A nanobody against a Corynebacterium Trp family transcriptional regulator

We start with a nanobody of 124 residues, modelled against a Trp family transcriptional regulator from Corynebacterium, or possibly one domain of it.

The target: MTDYRAVMKLLVQQRSYRQIEQQLGCSHRTISRSNQVLRSLGIRTVDQVLALTDDELDELFVDGRSTGQGDFVPIDFDGGCQEVCV

The starting design: QVQLVESGGGLVQAGGSLKVSCAASGRTDSINVVAWFRQAPGKEREFVSGIIFRGLTHYADSVKGRFTISRDNTKNTVSLQMDSLKPEDTAVYYCAAGDIRDLPDDPFGNLAYWGQGTQVTVSS

The predicted pose of the binder on its target:
Amino acid sequence: MTDYRAVMKLLVQQRSYRQIEQQLGCSHRTISRSNQVLRSLGIRTVDQVLALTDDELDELFVDGRSTGQGDFVPIDFDGGCQEVCV
Amino acid sequence: QVQLVESGGGLVQAGGSLKVSCAASGRTDSINVVAWFRQAPGKEREFVSGIIFRGLTHYADSVKGRFTISRDNTKNTVSLQMDSLKPEDTAVYYCAAGDIRDLPDDPFGNLAYWGQGTQVTVSS
């Protein structure tokens, strides 16, 4: 299970995608998706990230692949990061 | 198909407190963003405070620390507690609501449903 809360906390703390990849071991795609959710919700602080419940996070990060939403083209920007968060 | 009704406005002395409430009715199952806006005579409508889902809150800088937005999940109402009121807070206060899925870049930028407003007047 991806820890989206940890990714979002680092993003609002202005950590770069590479720093987040190195610290959490997650993919660039995961970080980009987390950043889009932050923008949609207007979140700018860690306290705001912590205000989201687990159910709300699950709803926000529900993958629409089975419905064919097609909003993302998978792009591996920096090349080497695996989609495994330890 | 969603109706918003504000209540609780009125006249209050500067330094006083007032609570306005917004009740939603109709097809509210997709309403997950609720916000308060205000408009003083001769001014543009401005954002005051908003709540997304159950507890993700936002405040305009001019009201932060004085106003508190809260949601009553059992009553389908959102309230704005306004403390330390100033004459500059005098305005018509509007409740607005929408679905976050329709608001991809600004959760409060184009809300679909609006109430008729309630007058708040703060005297010196």
């Amino acid at each position: 299970m991806t820890d989206y809360r940890a990714v979002m906390k680092l993003l609002v703390q202005q950590r770069s995608y590479r720093q987040i990849e190195q610290q959490l071991g997650c993919s660039h795609r995961t970080i980009s998706r987390s950043n889009q959710v932050l923008r949609s919700l207007g979140i700018r602080t860690v306290d705001q990230v912590l205000a989201l419940t687990d159910d709300e996070l699950d709803e926000l990060f529900v993958d629409g692949r089975s419905t064919g939403q097609g909003d993302f083209v998978p792009i591996d920007f920096d090349g080497g990061c695996q989609e495994v968060c330890v | 198909q969603v109706q918003l009704v504000e209540s609780g406005g009125g006249l209050v002395q500067a330094g006083g407190s007032l609570k306005v409430s917004c009740a939603a009715s109709g097809r509210t199952d997709s309403i997950n963003v609720v916000a308060w806006f205000r408009q003083a005579p001769g001014k543009e409508r401005e954002f005051v405070s908003g709540i997304i889902f159950r507890g993700l809150t936002h405040y305009a800088d001019s009201v932060k620390g004085r106003f508190t937005i809260s949601r009553d999940n059992t009553k389908n109402t959102v309230s704005l507690q306004m403390d330390s009121l100033k004459p500059e807070d005098t305005a018509v206060y509007y409740c607005a609501a929408g679905d976050i899925r329709d608001l991809p870049d600004d959760p409060f930028g184009n809300l679909a449903y609006w109430g008729q407003g309630t007058q708040v007047t703060v005297s010196s």

Every structure here was computed, and every effect on binding came from a model's assessment of the interface, with nothing measured. Residues are numbered sequentially along each chain, without an antibody numbering scheme.

The design sat on a largely helical surface, mainly through CDR2. Its I52 and L56 lay against target L41, F53 covered target L52, E56 and L60, and H58 hydrogen-bonded to target Q48 and the L41 backbone. From CDR3, I100 and P107 also met L41, while the P104 backbone bonded to target S40. Each round mutated the best design so far, which we will call the parent sequence.

Round 1. S30G/N32R made the nanobody far more likely to bind, by the model. Neither CDR1 position had held a steady contact, and G30 still had none, but R32 formed a salt bridge with target E59. Binder L103 also settled against target Q36, V37 and S40. The new charge pair was the likelier cause, and both mutations were kept.

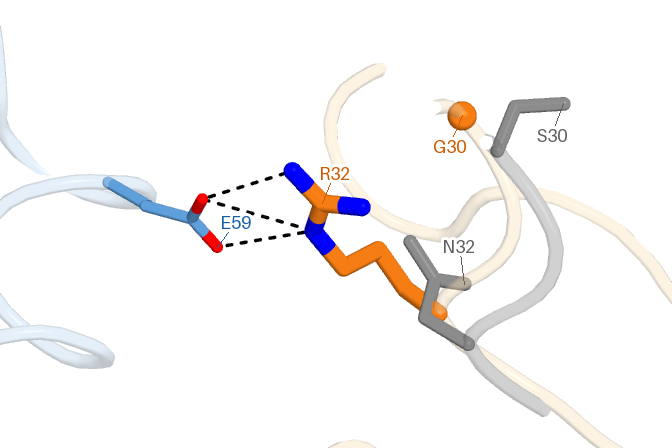
S30G/N32R near target E59, with old side chains in gray, new ones in orange and target residues in blue. Throughout, dashed lines are the polar contacts of just the one model drawn; only those that persist from model to model count as bonds in the text.

Round 2. P104R/D106Y came out behind in the prediction. In CDR3, R104 still bonded to target S40 through its backbone, while Y106 lost the aspartate's faint contact with S40. Neighbouring L103 let go of the target, perhaps because the loop needed proline's rigidity. The parent sequence stood.

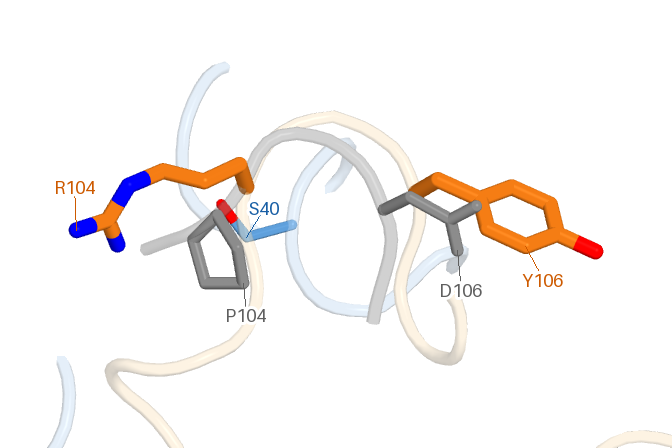
P104R/D106Y beside target S40.

Round 3. With R32N/I52V, predicted binding was sharply reduced. The pair removed the salt bridge to target E59 and shortened a side chain resting on target L41. The model could not place this variant reliably, and it was dropped.

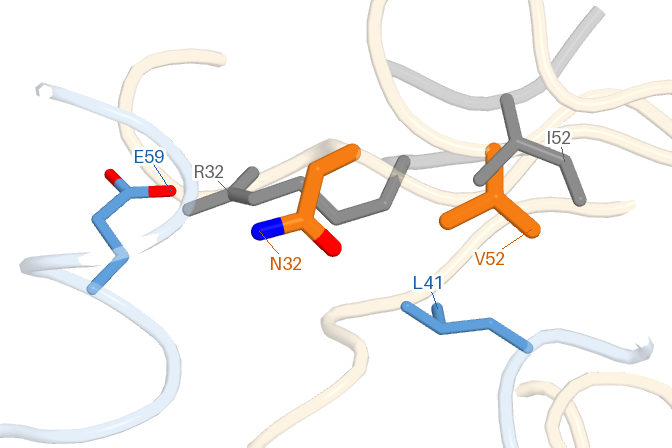
R32N/I52V with target L41 and E59.

Round 4. I52L/R54N was predicted to destabilize the complex severely, and was discarded. In the parent sequence, I52 touched target L41 and the R54 backbone bonded to target E56. Leucine branches differently and may have fitted poorly, but with no trustworthy pose, neither CDR2 mutation could be singled out.

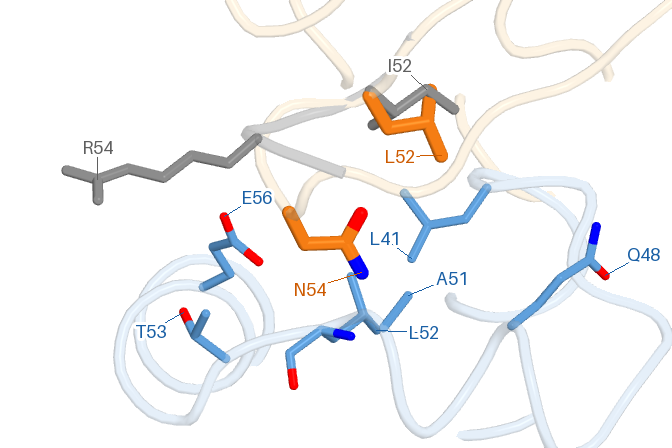
I52L/R54N laid onto the earlier pose, near target L41, L52 and E56.

Round 5. H58N/P107T fell far behind in the prediction. H58 had bonded to the target's L41 backbone and leaned on G42, while P107 had rested on target S40 and L41. Two rings gave way to small polar side chains, no convincing pose remained, and we stayed with the parent sequence.

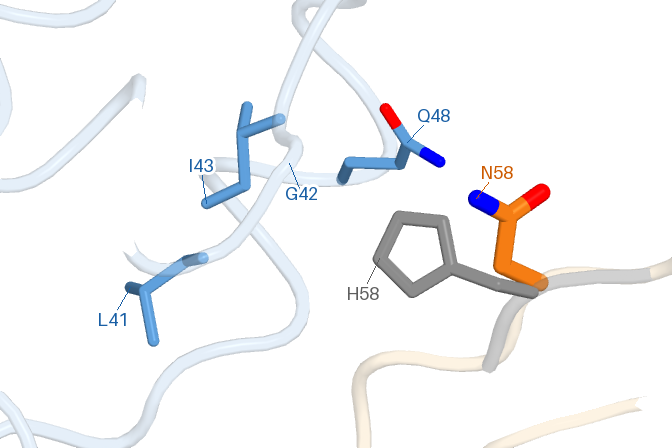
H58N laid onto the earlier pose, with target L41, G42, I43 and Q48.

Round 6. R32N alone left the design much less likely to bind, by the model, and was rejected. Asparagine is neutral and presumably too short to reach target E59, and the pose became uncertain. With G30 still present, this pointed to arginine as the source of the first gain. It also meant that round 3 told us little about I52V.

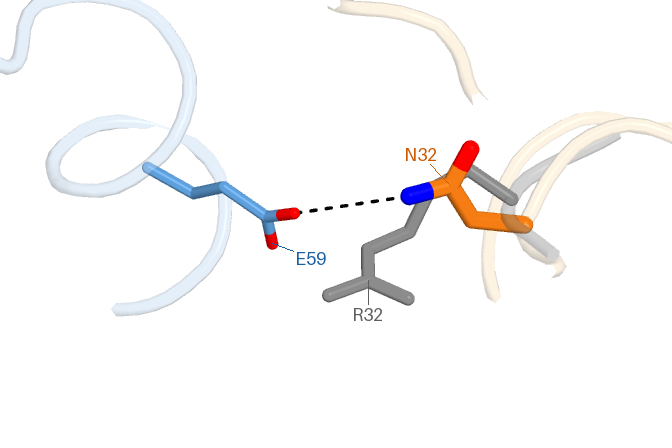
R32N opposite target E59.

Round 7. For L56I/I100F, predicted binding was reduced. Binder residue 56 kept target I43 but traded L41 and Q48 for L52, while F100 added target L60 to its contact with L41. Binder D105 also gained a salt bridge to target R39, though L103 left target Q36. These exchanges did not clearly explain the decline, and neither mutation was kept.

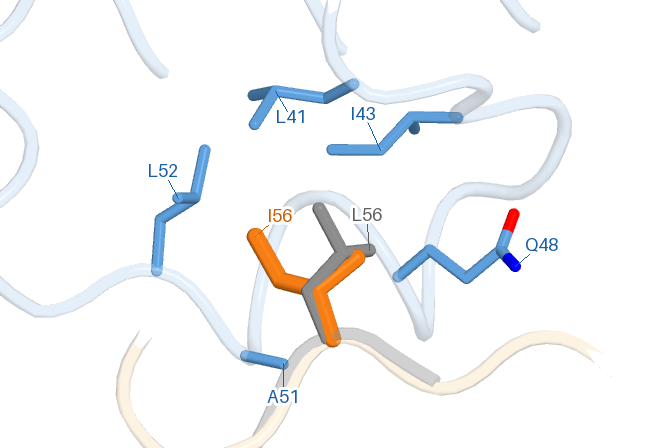
L56I with the old binder laid onto the new pose, near target L41, I43, Q48 and L52.

Round 8. R32K was predicted to destabilize the complex, so arginine stayed. Lysine preserved the salt bridge with target E59, although binder L103 slipped off target Q36. Charge alone seemed insufficient, and arginine's broad, flat end may have suited the site better.

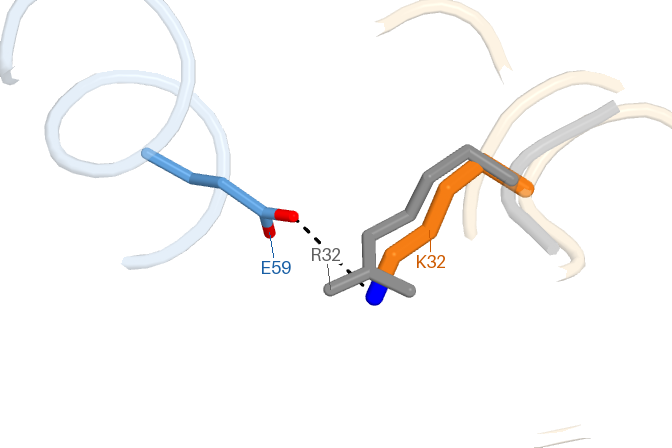
R32K facing target E59.

Round 9. H58L greatly reduced predicted binding and was set aside. Leucine cannot make the side-chain hydrogen bond that histidine offered the target's L41 backbone, and it has no flat ring to lay against G42. Either loss might have mattered, since the model found no dependable pose.

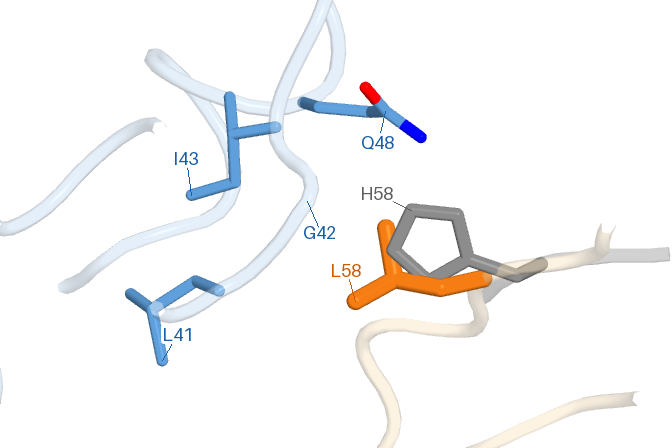
H58L beside target L41, G42, I43 and Q48.

Round 10. G98R came out ahead in the prediction and joined the parent sequence. Glycine had made no steady contact, whereas arginine reached from CDR3 to hydrogen-bond with the target's S40 backbone. Binder I100 moved from target L41 to E59 and L60, and P104 gained a backbone-to-backbone bond with S40. These gains apparently outweighed the contacts that R54 and H58 lost.

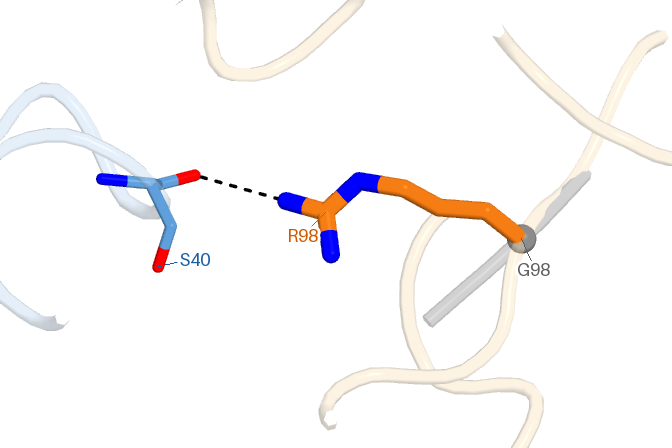
G98R and target S40, with the old binder laid onto the new pose.

Round 11. R98I made binding far less likely, by the model, and R98 was retained. Isoleucine could not supply the bond to the target's S40 backbone, and no reliable pose emerged. Since glycine had been tolerated here, the branched bulk may also have disturbed the loop.

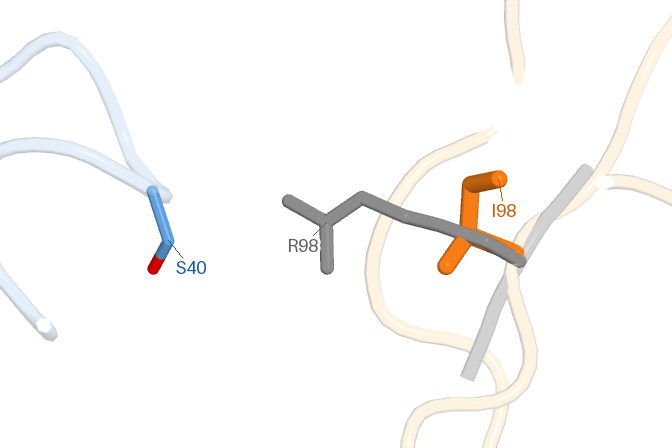
R98I laid onto the earlier pose, next to target S40.

Round 12. R32D/F53N was predicted to destabilize the complex greatly. It put a negative charge where arginine had paired with target E59, and removed the ring covering target L52, E56 and L60. Both were plausible causes, but the pose was too uncertain to say more. Neither went forward.

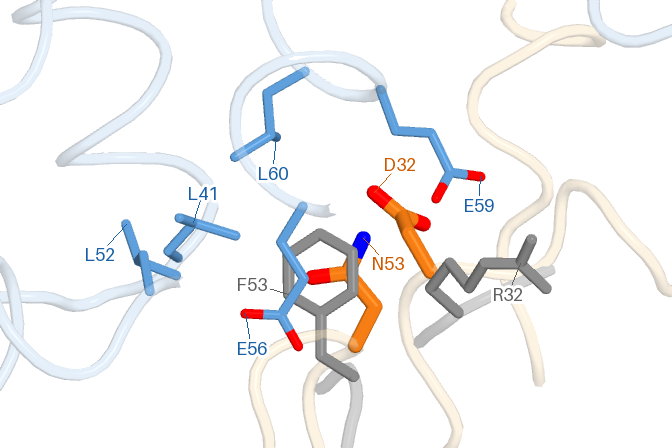
R32D/F53N laid onto the earlier pose, near target L52, E56, E59 and L60.

Round 13. R32Y left predicted binding essentially unchanged. Tyrosine lost the salt bridge but still lay against target E59, which binder F53 now touched in place of I100. Taken with lysine and asparagine, this suggested that a large side chain with a flat face mattered more than charge. The parent sequence kept R32.

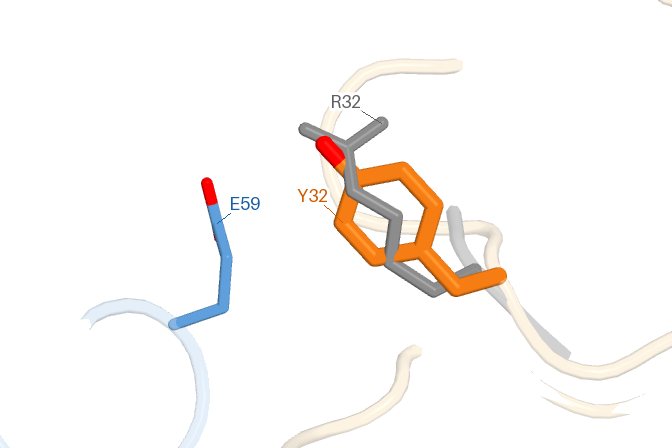
R32Y alongside target E59.

Round 14. With R54D/H58Y, predicted binding improved, and both were adopted. H58 had by now drifted to the margin of target L41 and G42, and tyrosine restored the bond to the L41 backbone and the contact with G42. D54 replaced a glancing contact with a like charge near target E56. Tyrosine therefore looked the more helpful, though it was never tested alone.

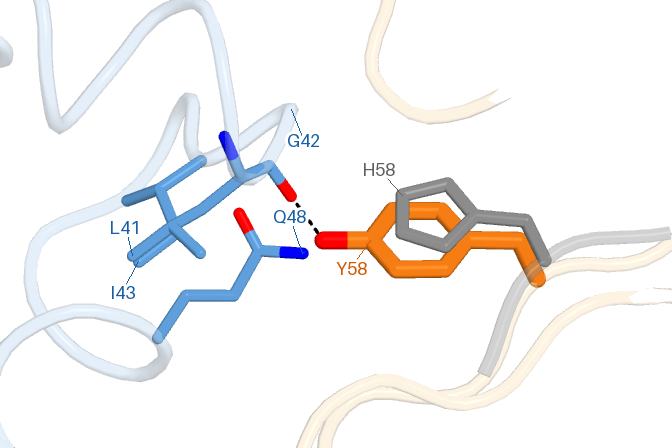
H58Y with target L41, G42, I43 and Q48.

Round 15. D105P came out about level in the prediction and was not taken up. The binder's salt bridge with target R39 dwindled to a light touch. That charge pair may have contributed little, or proline's stiffness may have compensated.

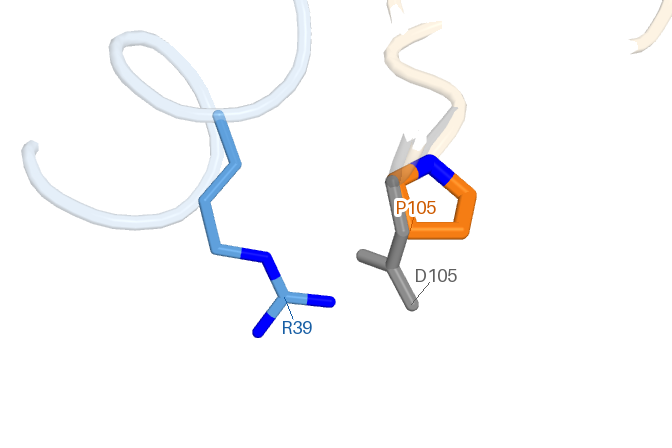
D105P next to target R39.

Round 16. G55H/L103K was predicted to stabilize the complex, and became the parent sequence. Where glycine had made no steady contact, H55 lay against target A51 and E56 and hydrogen-bonded to E56. K103 kept leucine's contacts with target Q36 and S40, added V37, and bonded to the target's L60 backbone. Either could have helped, even as binder L56 lost its hold on target I43 and Q48.

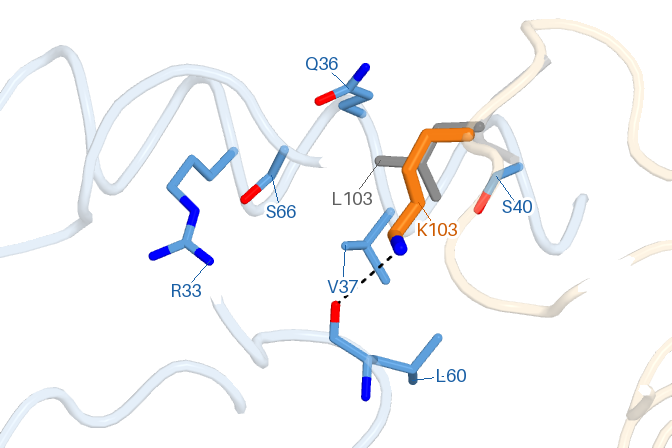
L103K among target Q36, V37, S40 and L60.

Round 17. L56V/P107L cut predicted binding steeply and was rejected. Binder residue 56 touched the target only lightly before and after, and L107 met target L41 and G42 as proline had. However, K103 lost target V37 and S40, and P104 lost its backbone bond to S40. Removing the proline may have loosened CDR3.

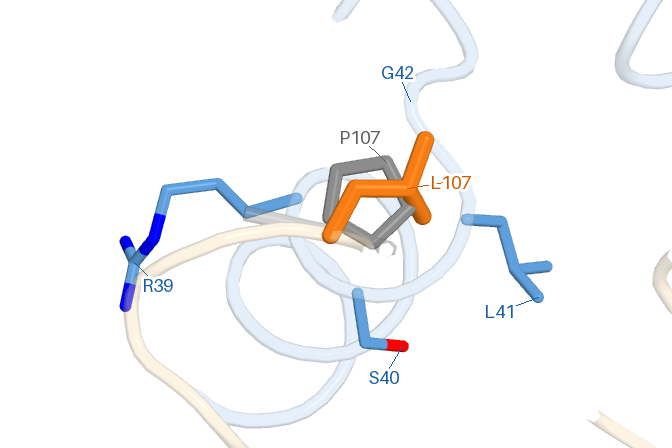
P107L near target R39, S40, L41 and G42.

Round 18. I52H finished far behind in the prediction. Histidine still touched target L41, but the pose shifted, F53 lost target L52, and P104 lost its backbone bond to target S40. A polar ring probably fitted this hydrophobic spot poorly, so isoleucine remained.

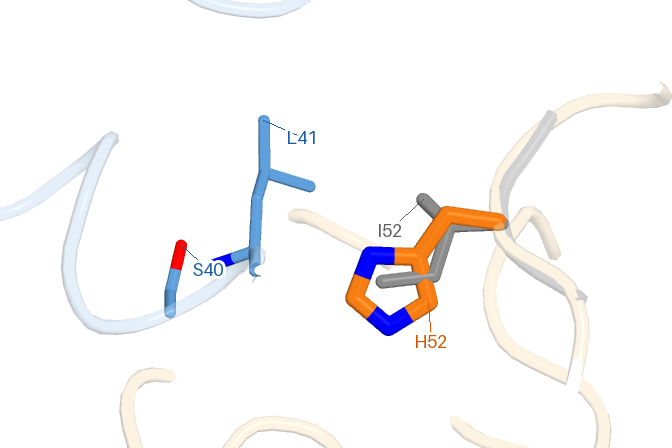
I52H by target S40 and L41, with the old binder laid onto the new pose.

The best design was thus the one from round 16, carrying S30G/N32R/R54D/G55H/H58Y/G98R/L103K. It had a confidently modelled interface and was far more likely to bind than the start, by the model.

Its sequence: QVQLVESGGGLVQAGGSLKVSCAASGRTDGIRVVAWFRQAPGKEREFVSGIIFDHLTYYADSVKGRFTISRDNTKNTVSLQMDSLKPEDTAVYYCAARDIRDKPDDPFGNLAYWGQGTQVTVSS

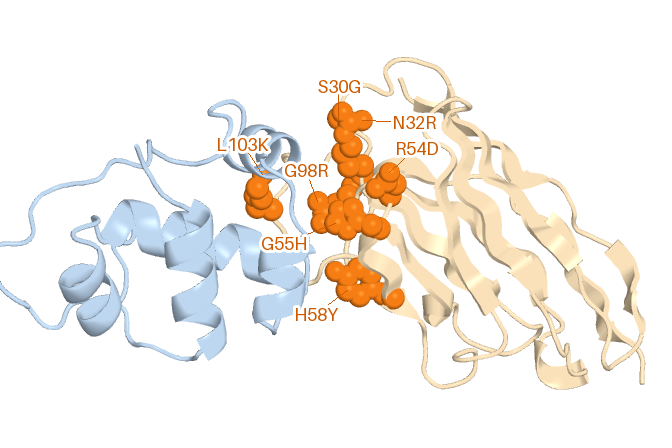
The whole final complex, with the target pale blue, the binder pale orange and side chains that differ from the start as orange spheres.

So what does this target want? The predictions favored hydrophobic cover for its L41, L52 and L60, supplied by binder I52, F53, I100 and P107. At binder position 32 they favored arginine or tyrosine against target E59. They also favored long or ring-bearing hydrogen-bond donors aimed at the target's backbone: R98 to S40, Y58 to L41 and K103 to L60, with H55 meeting E56 nearby. Of those donors, only R98 was introduced alone.

The predictions argued against asparagine or lysine at binder position 32, histidine at 52, leucine at 58 and isoleucine at 98. Replacing P104 or P107 also fared badly, though always alongside another mutation. Salt bridges alone were a poor guide, and the model appeared to prefer side chains whose shape and reach suited the surface.